# Nanobody variants against a peptidase C39 domain-containing protein

The target was a peptidase C39 domain-containing protein, and the sequence used may represent just one domain of it.

Target sequence: MWIKYNANPVANRVEDCAIRAVAVALDISWEYAFDLIAKNAKEMGNVMHSNAVFGSVLRQHGFKRFIVPNSCPDCYSLIDFCMDNPEGVYVVGLDSHVVAVIDGNYIDTWDSGNEIPIYYWKEIENGI

Starting nanobody: EVQLVESGGGVVQPGRSLRLSCAASGFTFTRRVMSWVRQAPGKGLEWIGDINRWGLTEYNPSLKSLVTISRDDSTNTLYLQMNSLRAEDTAIYYCAKRHGVLPGEYDLWGKGTLVTVSS

Computed backbone of the complex, before any changes:
């Protein structure tokens, strides 16, 4: 299910989807997510929206990256992903966009539900 | 049964430190964002801070230098360390469980523990 939410407190139209997705996935403020990604960006000498940079933040918090094979023309949508994954925390890569998925809900500023996943980060439960 | 039970409150002198505890039961403590909130006499609720399941903390900027939140997932216990207590820190202190995927929603509150800072 789509949950309309913008973690960015300025609520402007900027290319901050990685910061928004990390903020939602880790359940922290946009500013804190910005700081975590920026720290890794400086250490890696790379831009914050690089998959390597924001992905390193996710990896540090127990996420693993998986590739979604091309499913078109019977396209496997973000909605399909959410229906198949009703529990857990994910950050899903779409074409030029990234969105957090929590317990089968995609949290985004617009309805990205018909977009096609190409990879995802899955939080691996550390429960003992 | 699902519950949160705060403890460690009482009367303390100004300038002293105090550690509050919150014992959780009946839910998966290790996966939840936990919060401390306080209410001074005649005032509204004041958010103190959060800690998520990775131990990342965020604090009310006005209290950041005075408080530390920690968690012990092995005992399902949330802690609030308060330092350099002042009379204005007199309040009922609550722990709360965050609900849902969005911030600012609480679905479980403790009964609170009273802290009185008095000389």
């Amino acid at each position: 299910m789509w949950i309309k939410y913008n973690a960015n407190p300025v609520a402007n139209r900027v290319e901050d989807c990685a910061i928004r997705a990390v903020a939602v996935a880790l359940d922290i403020s946009w500013e804190y997510a910005f700081d975590l990604i920026a720290k890794n960006a400086k250490e890696m000498g790379n831009v914050m929206h690089s998959n390597a940079v924001f992905g390193s933040v996710l990896r540090q918090h127990g996420f693993k990256r998986f590739i979604v094979p091309n499913s078109c023309p019977d396209c496997y949508s973000l909605i399909d992903f959410c229906m198949d994954n009703p529990e857990g925390v994910y950050v899903v890569g779409l074409d030029s966009h990234v969105v957090a998925v929590i317990d089968g809900n995609y949290i985004d500023t617009w309805d990205s539900g018909n977009e096609i996943p190409i990879y995802y980060w899955k939080e691996i439960e550390n429960g003992i | 049964e699902v519950q949160l039970v705060e403890s460690g409150g009482g009367v303390v002198q100004p300038g002293r430190s105090l550690r509050l505890s919150c014992a959780a039961s009946g839910f998966t403590f290790t996966r939840r964002v936990m919060s401390w909130v306080r209410q001074a006499p005649g005032k509204g609720l004041e958010w103190i801070g959060d800690i998520n399941r990775w131990g990342l903390t965020e604090y009310n900027p006005s209290l950041k230098s005075l408080v530390t939140i920690s968690r012990d997932d092995s005992t399902n216990t949330l802690y609030l360390q308060m330092n350099s207590l002042r009379a204005e820190d007199t309040a009922i202190y609550y722990c709360a469980k965050r609900h849902g995927v969005l911030p600012g929603e609480y679905d479980l509150w403790g009964k609170g523990t009273l802290v009185t800072v008095s000389s």

Residues are numbered sequentially along each chain, not by an antibody scheme. The site on the target comprised the stretch from Ala25 to Tyr32, a patch around His61 and Phe63, the acidic Glu123 and Glu125, and a region including Ile3, Tyr5, Ile102, Asp103 and Asn105. All structures and binding effects described here were computed, and none was measured.

Each variant was compared with the parent sequence, meaning the best design at that point.

## CDR2 against target Ile28 and Tyr32

L56Y replaced binder Leu56, which rested against target Ile28 and Tyr32. The substitution was predicted to be unfavorable for binding. The variant could not be placed reliably on the target, so its contacts were unknown, but a rigid ring with a polar tip may have fitted this hydrophobic surface less well than leucine.

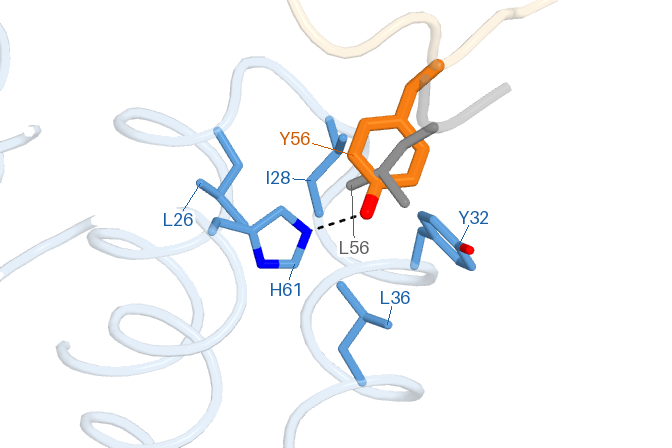
L56Y near target Ile28, Tyr32 and His61, with the old side chain in gray, the new one in orange and target residues in blue. Dashes in these pictures mark polar contacts in a single prediction; some don't hold up in repeat predictions, and the text doesn't count them.

L56V shortened the same leucine beside target Ile28 and Tyr32. In the prediction, it rendered the binder far less potent, and no dependable binding geometry emerged. Valine, which branches close to the backbone, probably could not reach these partners. Together with the tyrosine result, this suggested that leucine's length and shape both mattered, and Leu56 stayed.

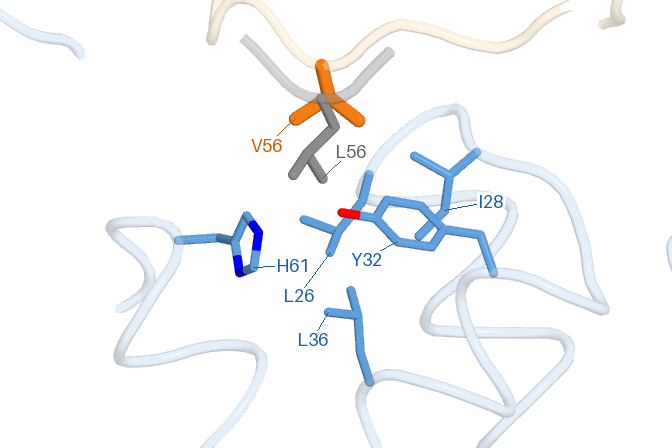
L56V beside target Leu26, Ile28 and Tyr32.

E58R reversed the charge of binder Glu58, which lay against target Ile28, Ser29 and Tyr32 and hydrogen-bonded to the backbone and side chain of Ser29. Predicted affinity after the substitution was sharply reduced, and the modelled complex was uncertain. A carboxylate can accept hydrogen bonds from a backbone amide and a hydroxyl, a role that arginine, as a donor, presumably could not fill. Glu58 was retained.

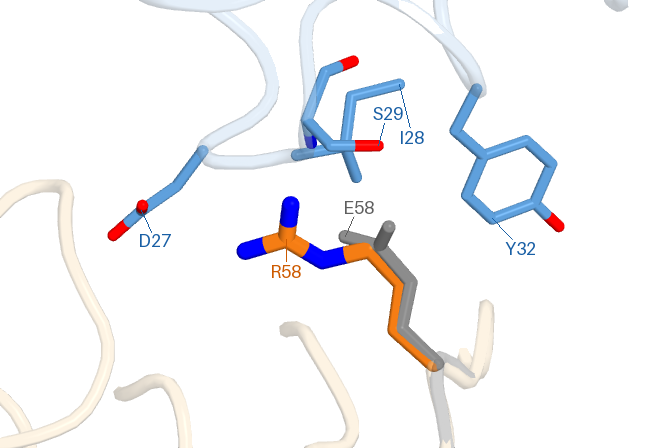
E58R, overlaid on the parent's pose, with target Ile28, Ser29 and Tyr32.

## The target's N-terminal segment and acidic residues

P103L changed the binder's CDR3 proline, which sat against target Tyr5. The variant's computed affinity decreased relative to the parent sequence, and its position on the target was unresolved. Proline restricts the backbone and often stacks well on aromatic rings, so leucine may have cost loop shape, local fit or both.

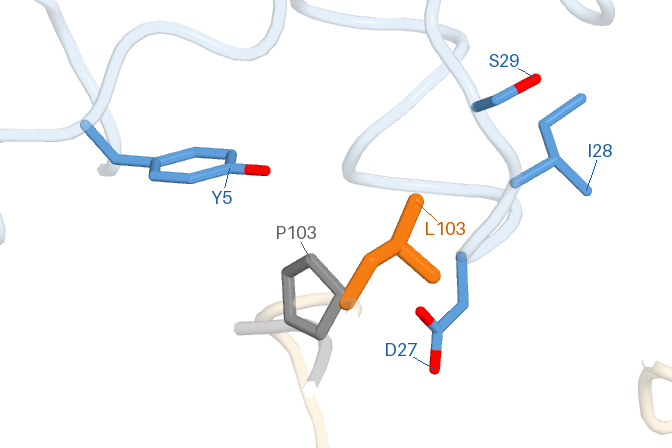
P103L near target Tyr5, Asp27 and Ser29.

R53W put tryptophan in place of binder Arg53, a CDR2 residue that formed a salt bridge with target Glu123. Against the parent sequence, it was predicted to lose on binding by a wide margin. There was no trustworthy structure to inspect, but a bulky, neutral indole would be expected to leave the glutamate without this charge partner.

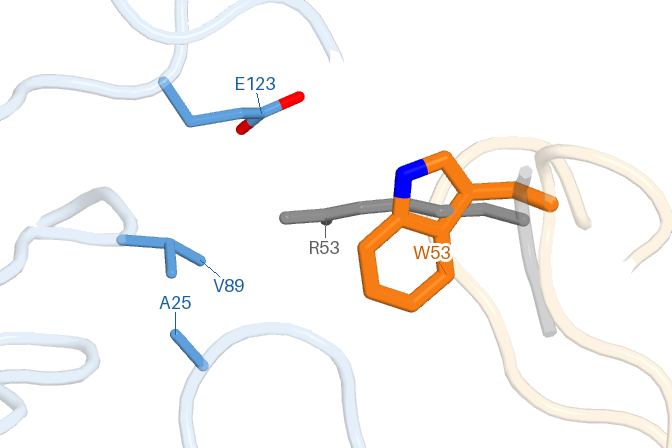
R53W, overlaid on the parent's pose, with target Ala25, Val89 and Glu123.

P103I exchanged the binder proline next to target Tyr5 for a branched side chain. The predicted effect on binding was unfavorable, with no well-defined complex. Since leucine and isoleucine both fell short, hydrophobic bulk seemed a poor replacement for the proline ring, and Pro103 remained.

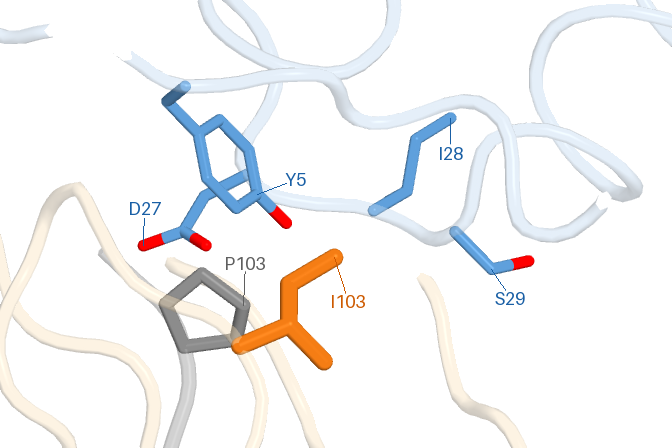
P103I with target Tyr5, Ile28 and Ser29.

L102M altered the neighboring binder residue, Leu102, which touched target Ile3 and Tyr5. The substitution rendered the binder less potent in the model and left its placement in doubt. Methionine is also hydrophobic, but its unbranched, flexible chain may have covered these residues less snugly. The leucine was kept.

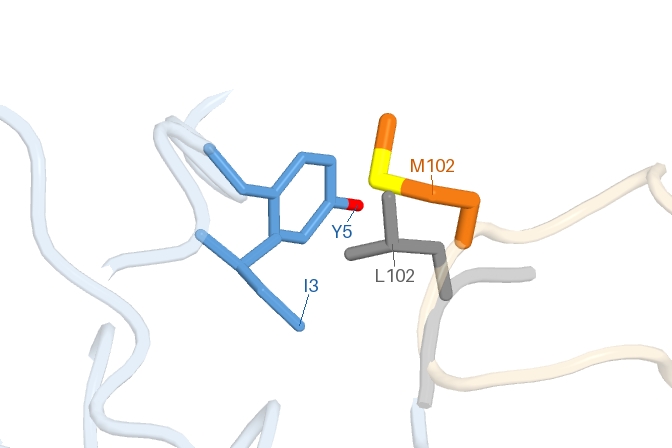
L102M beside target Ile3 and Tyr5.

R98N replaced binder Arg98 in CDR3, a salt-bridge partner of target Asp27. Affinity for the target was predicted to be greatly reduced, and the new contacts could not be assigned. Asparagine is polar but short and neutral, so it probably lacked the reach and charge to pair with the aspartate. The parent sequence stood.

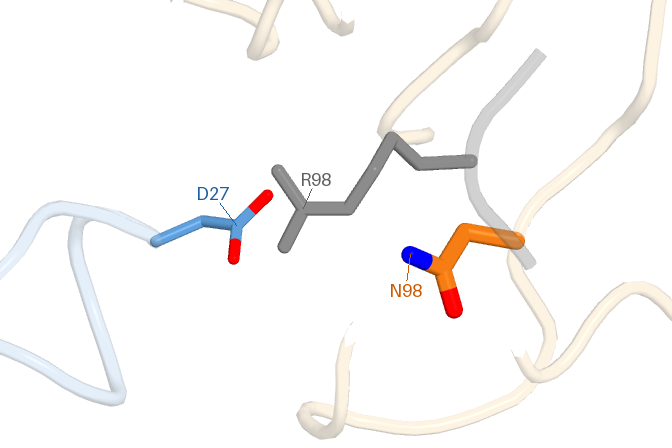
R98N with target Asp27.

## CDR2 around target Leu26 and His61

W54T removed the large ring of binder Trp54, which contacted target Leu26, His61, Phe63 and Glu123 and hydrogen-bonded to the His61 backbone. The variant's predicted affinity increased relative to the parent sequence. Thr54 itself only hydrogen-bonded to His61, but other binder residues gained contacts: Arg31 leaned on target Glu125, Asn52 met target Ile28, and Arg53 hydrogen-bonded to the backbone of target Ala25. Tryptophan may have been bulky enough to hold its neighbors away from the surface. W54T was carried forward.

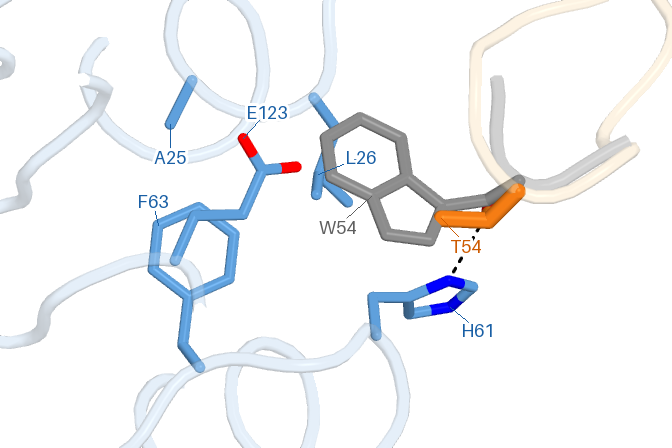
W54T among target Leu26, His61, Phe63 and Glu123.

N52L changed binder Asn52, which hydrogen-bonded to the backbone of target Leu26 and now also touched Ile28. Against the new parent sequence, it was expected to lose heavily on binding, and no reliable arrangement of the complex was found. Leucine's side chain cannot hydrogen-bond, so it may have covered a polar backbone group without satisfying it. Asn52 stayed.

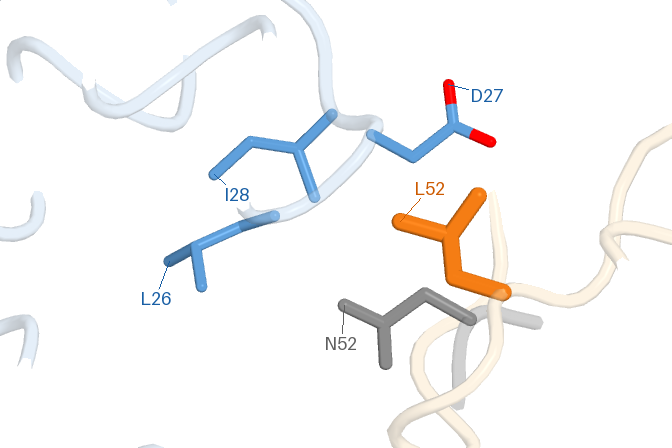
N52L beside target Leu26, Asp27 and Ile28.

T54F placed a phenyl ring where binder Thr54 hydrogen-bonded to target His61. The substitution was predicted to be favorable. Phe54 lay against target Leu26 and His61, while target Asp27 gained a salt bridge from binder Arg53 and closer contact with binder Arg98. In exchange, binder Asn52 lost touch with target Ile28, as did binder Leu56 with target His61. Phenylalanine plausibly supplied hydrophobic contact that threonine lacked without the crowding suspected for tryptophan. This variant became the parent sequence.

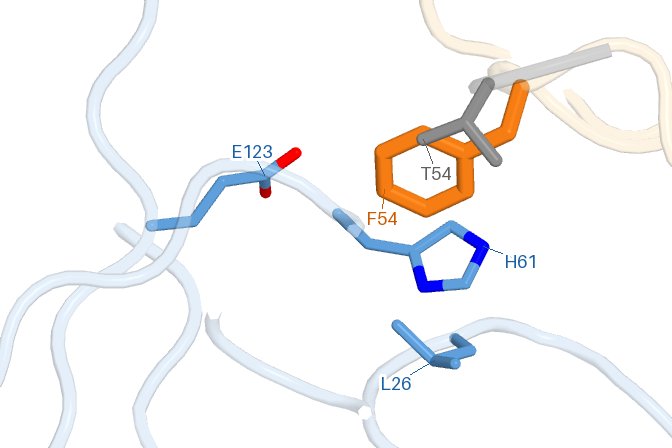
T54F with target Leu26, His61 and Glu123.

## Residues facing the target's carboxylates

R53F replaced binder Arg53, which by then formed salt bridges with target Asp27 and Glu123 and a hydrogen bond to the Ala25 backbone. The substitution was predicted to render the binder much less potent. Its binding geometry was uncertain, but a phenyl ring offers neither charge nor hydrogen-bond donors, which likely explained the drop.

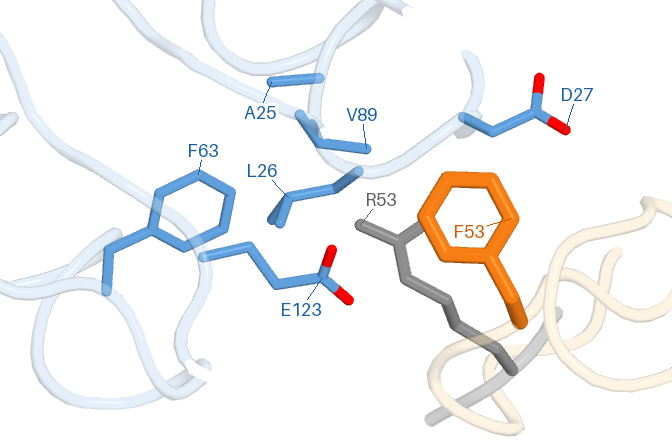
R53F near target Ala25, Asp27 and Glu123.

R53Y substituted tyrosine for the same arginine between target Ala25, Asp27 and Glu123. Computed affinity was strongly reduced, and the variant had no convincing placement on the target. A hydroxyl can donate a hydrogen bond, but apparently could not stand in for a positive group between carboxylates. Arg53 was retained.

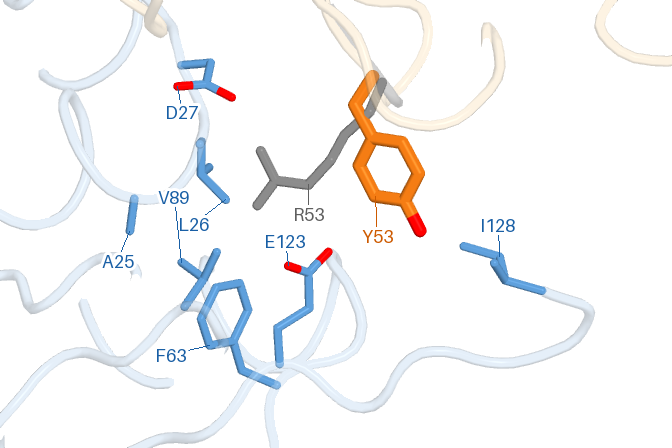
R53Y, overlaid on the parent's pose, with target Ala25, Asp27 and Glu123.

R98Y changed binder Arg98, which both pressed against target Asp27 and paired with its charge. The variant's modelled affinity decreased steeply relative to the parent sequence, and Tyr98 made no consistent contact with the target. Neither a small nor a large neutral side chain had served here, which pointed to the salt bridge as the important feature. The arginine stayed.

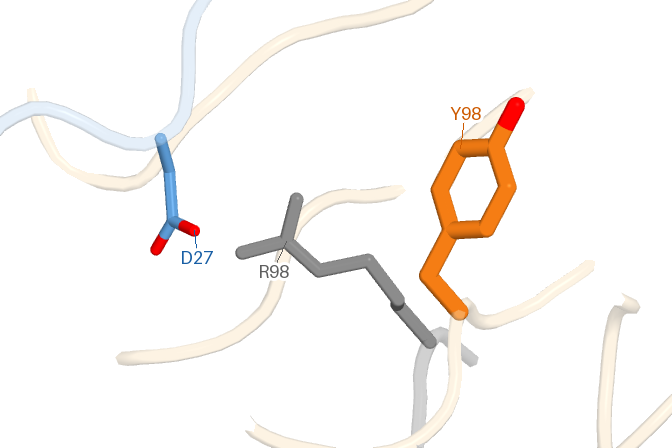
R98Y with target Asp27.

R31W replaced binder Arg31 in CDR1, which in this parent formed salt bridges with target Glu123 and Glu125 and lay along Glu125 and Ile128. The variant was predicted to lose on binding by a large margin and was not kept. Trp31 touched Glu123, Glu125 and Ile128, but the charge pairing was gone. Binder Phe54 gained contact with target Glu123, whereas target Asp27 lost its salt bridge to binder Arg53 and its close packing with binder Arg98. Covering this acidic surface seemed to be worth much less than complementing its charge.

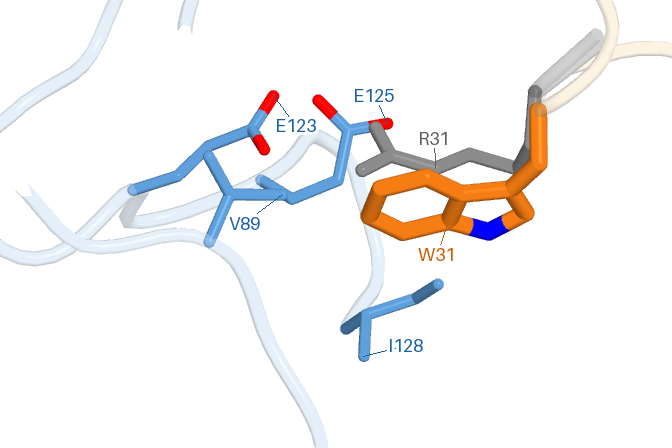
R31W among target Glu123, Glu125 and Ile128.

G100R added a long, charged side chain at binder Gly100, a CDR3 position with no persistent target contact. The predicted effect was favorable. Arg100 rested on target Ile102 and Asp103 and formed a salt bridge with the latter, and binder Val101 gained contact with target Asn105. Binder Arg98 no longer pressed against target Asp27, though their salt bridge remained, and binder Leu102 lost contact with target Tyr5. Engaging another carboxylate probably outweighed these losses, and G100R joined the parent sequence.

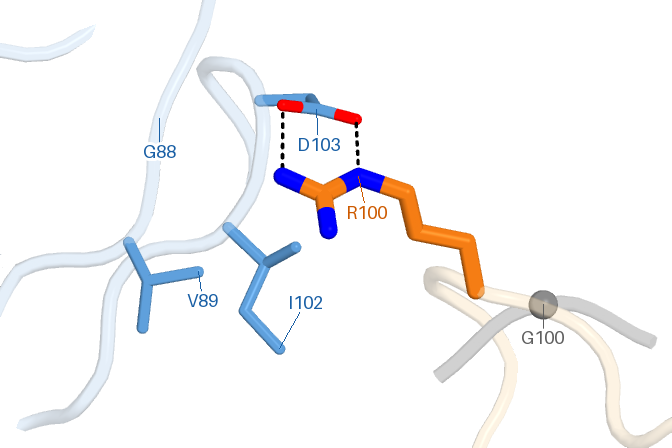
G100R near target Val89, Ile102 and Asp103.

R53V put a small hydrophobic residue in place of binder Arg53, still linked to target Asp27, Glu123 and the Ala25 backbone. It rendered the binder far less potent in the prediction, with no dependable model of the complex. Because valine fared poorly, as the aromatic residues had, the loss of arginine's charge and hydrogen bonds was a likelier common cause than excess bulk.

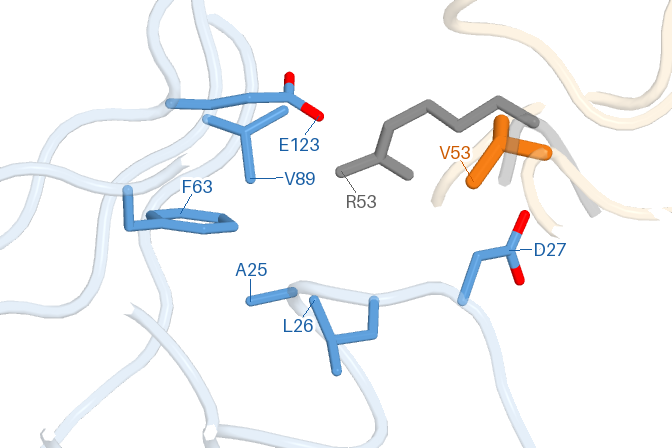
R53V with target Ala25, Asp27 and Glu123.

## The whole interface

The best design carried W54F, reached by way of threonine, and G100R. Its predicted binding ranked far above that of the starting nanobody, and its interface was modelled with confidence.

Final nanobody: EVQLVESGGGVVQPGRSLRLSCAASGFTFTRRVMSWVRQAPGKGLEWIGDINRFGLTEYNPSLKSLVTISRDDSTNTLYLQMNSLRAEDTAIYYCAKRHRVLPGEYDLWGKGTLVTVSS

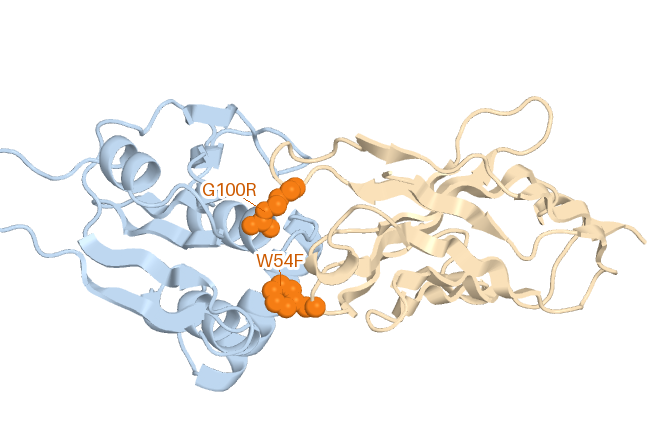
The final complex, with the target in pale blue, the binder in pale orange and the side chains changed by W54F and G100R as orange spheres.

The predictions favored a binder that met this target's carboxylates with arginines: Arg31 at target Glu123 and Glu125, Arg53 between target Asp27 and Glu123, Arg98 at target Asp27, and Arg100 at target Asp103. They also favored polar partners for the target backbone, with binder Asn52 at Leu26 and binder Glu58 at Ser29. Lysine was never tried, so the value of arginine's shape was not separated from that of its charge.

At the hydrophobic contacts, fit appeared to matter more than size. The preferred binder residues were Phe54 against target Leu26 and His61, Leu56 against Ile28 and Tyr32, Leu102 against Ile3, and Pro103 against Tyr5. Binder Val33 and Val101 also touched the target but were not varied.

The predictions argued most strongly against neutral replacements for binder Arg31, Arg53 or Arg98, a hydrophobic residue at position 52, charge reversal at 58 and a shorter side chain at 56. They also disfavored tryptophan or threonine at 54, tyrosine at 56, methionine at 102 and branched aliphatic residues in place of Pro103.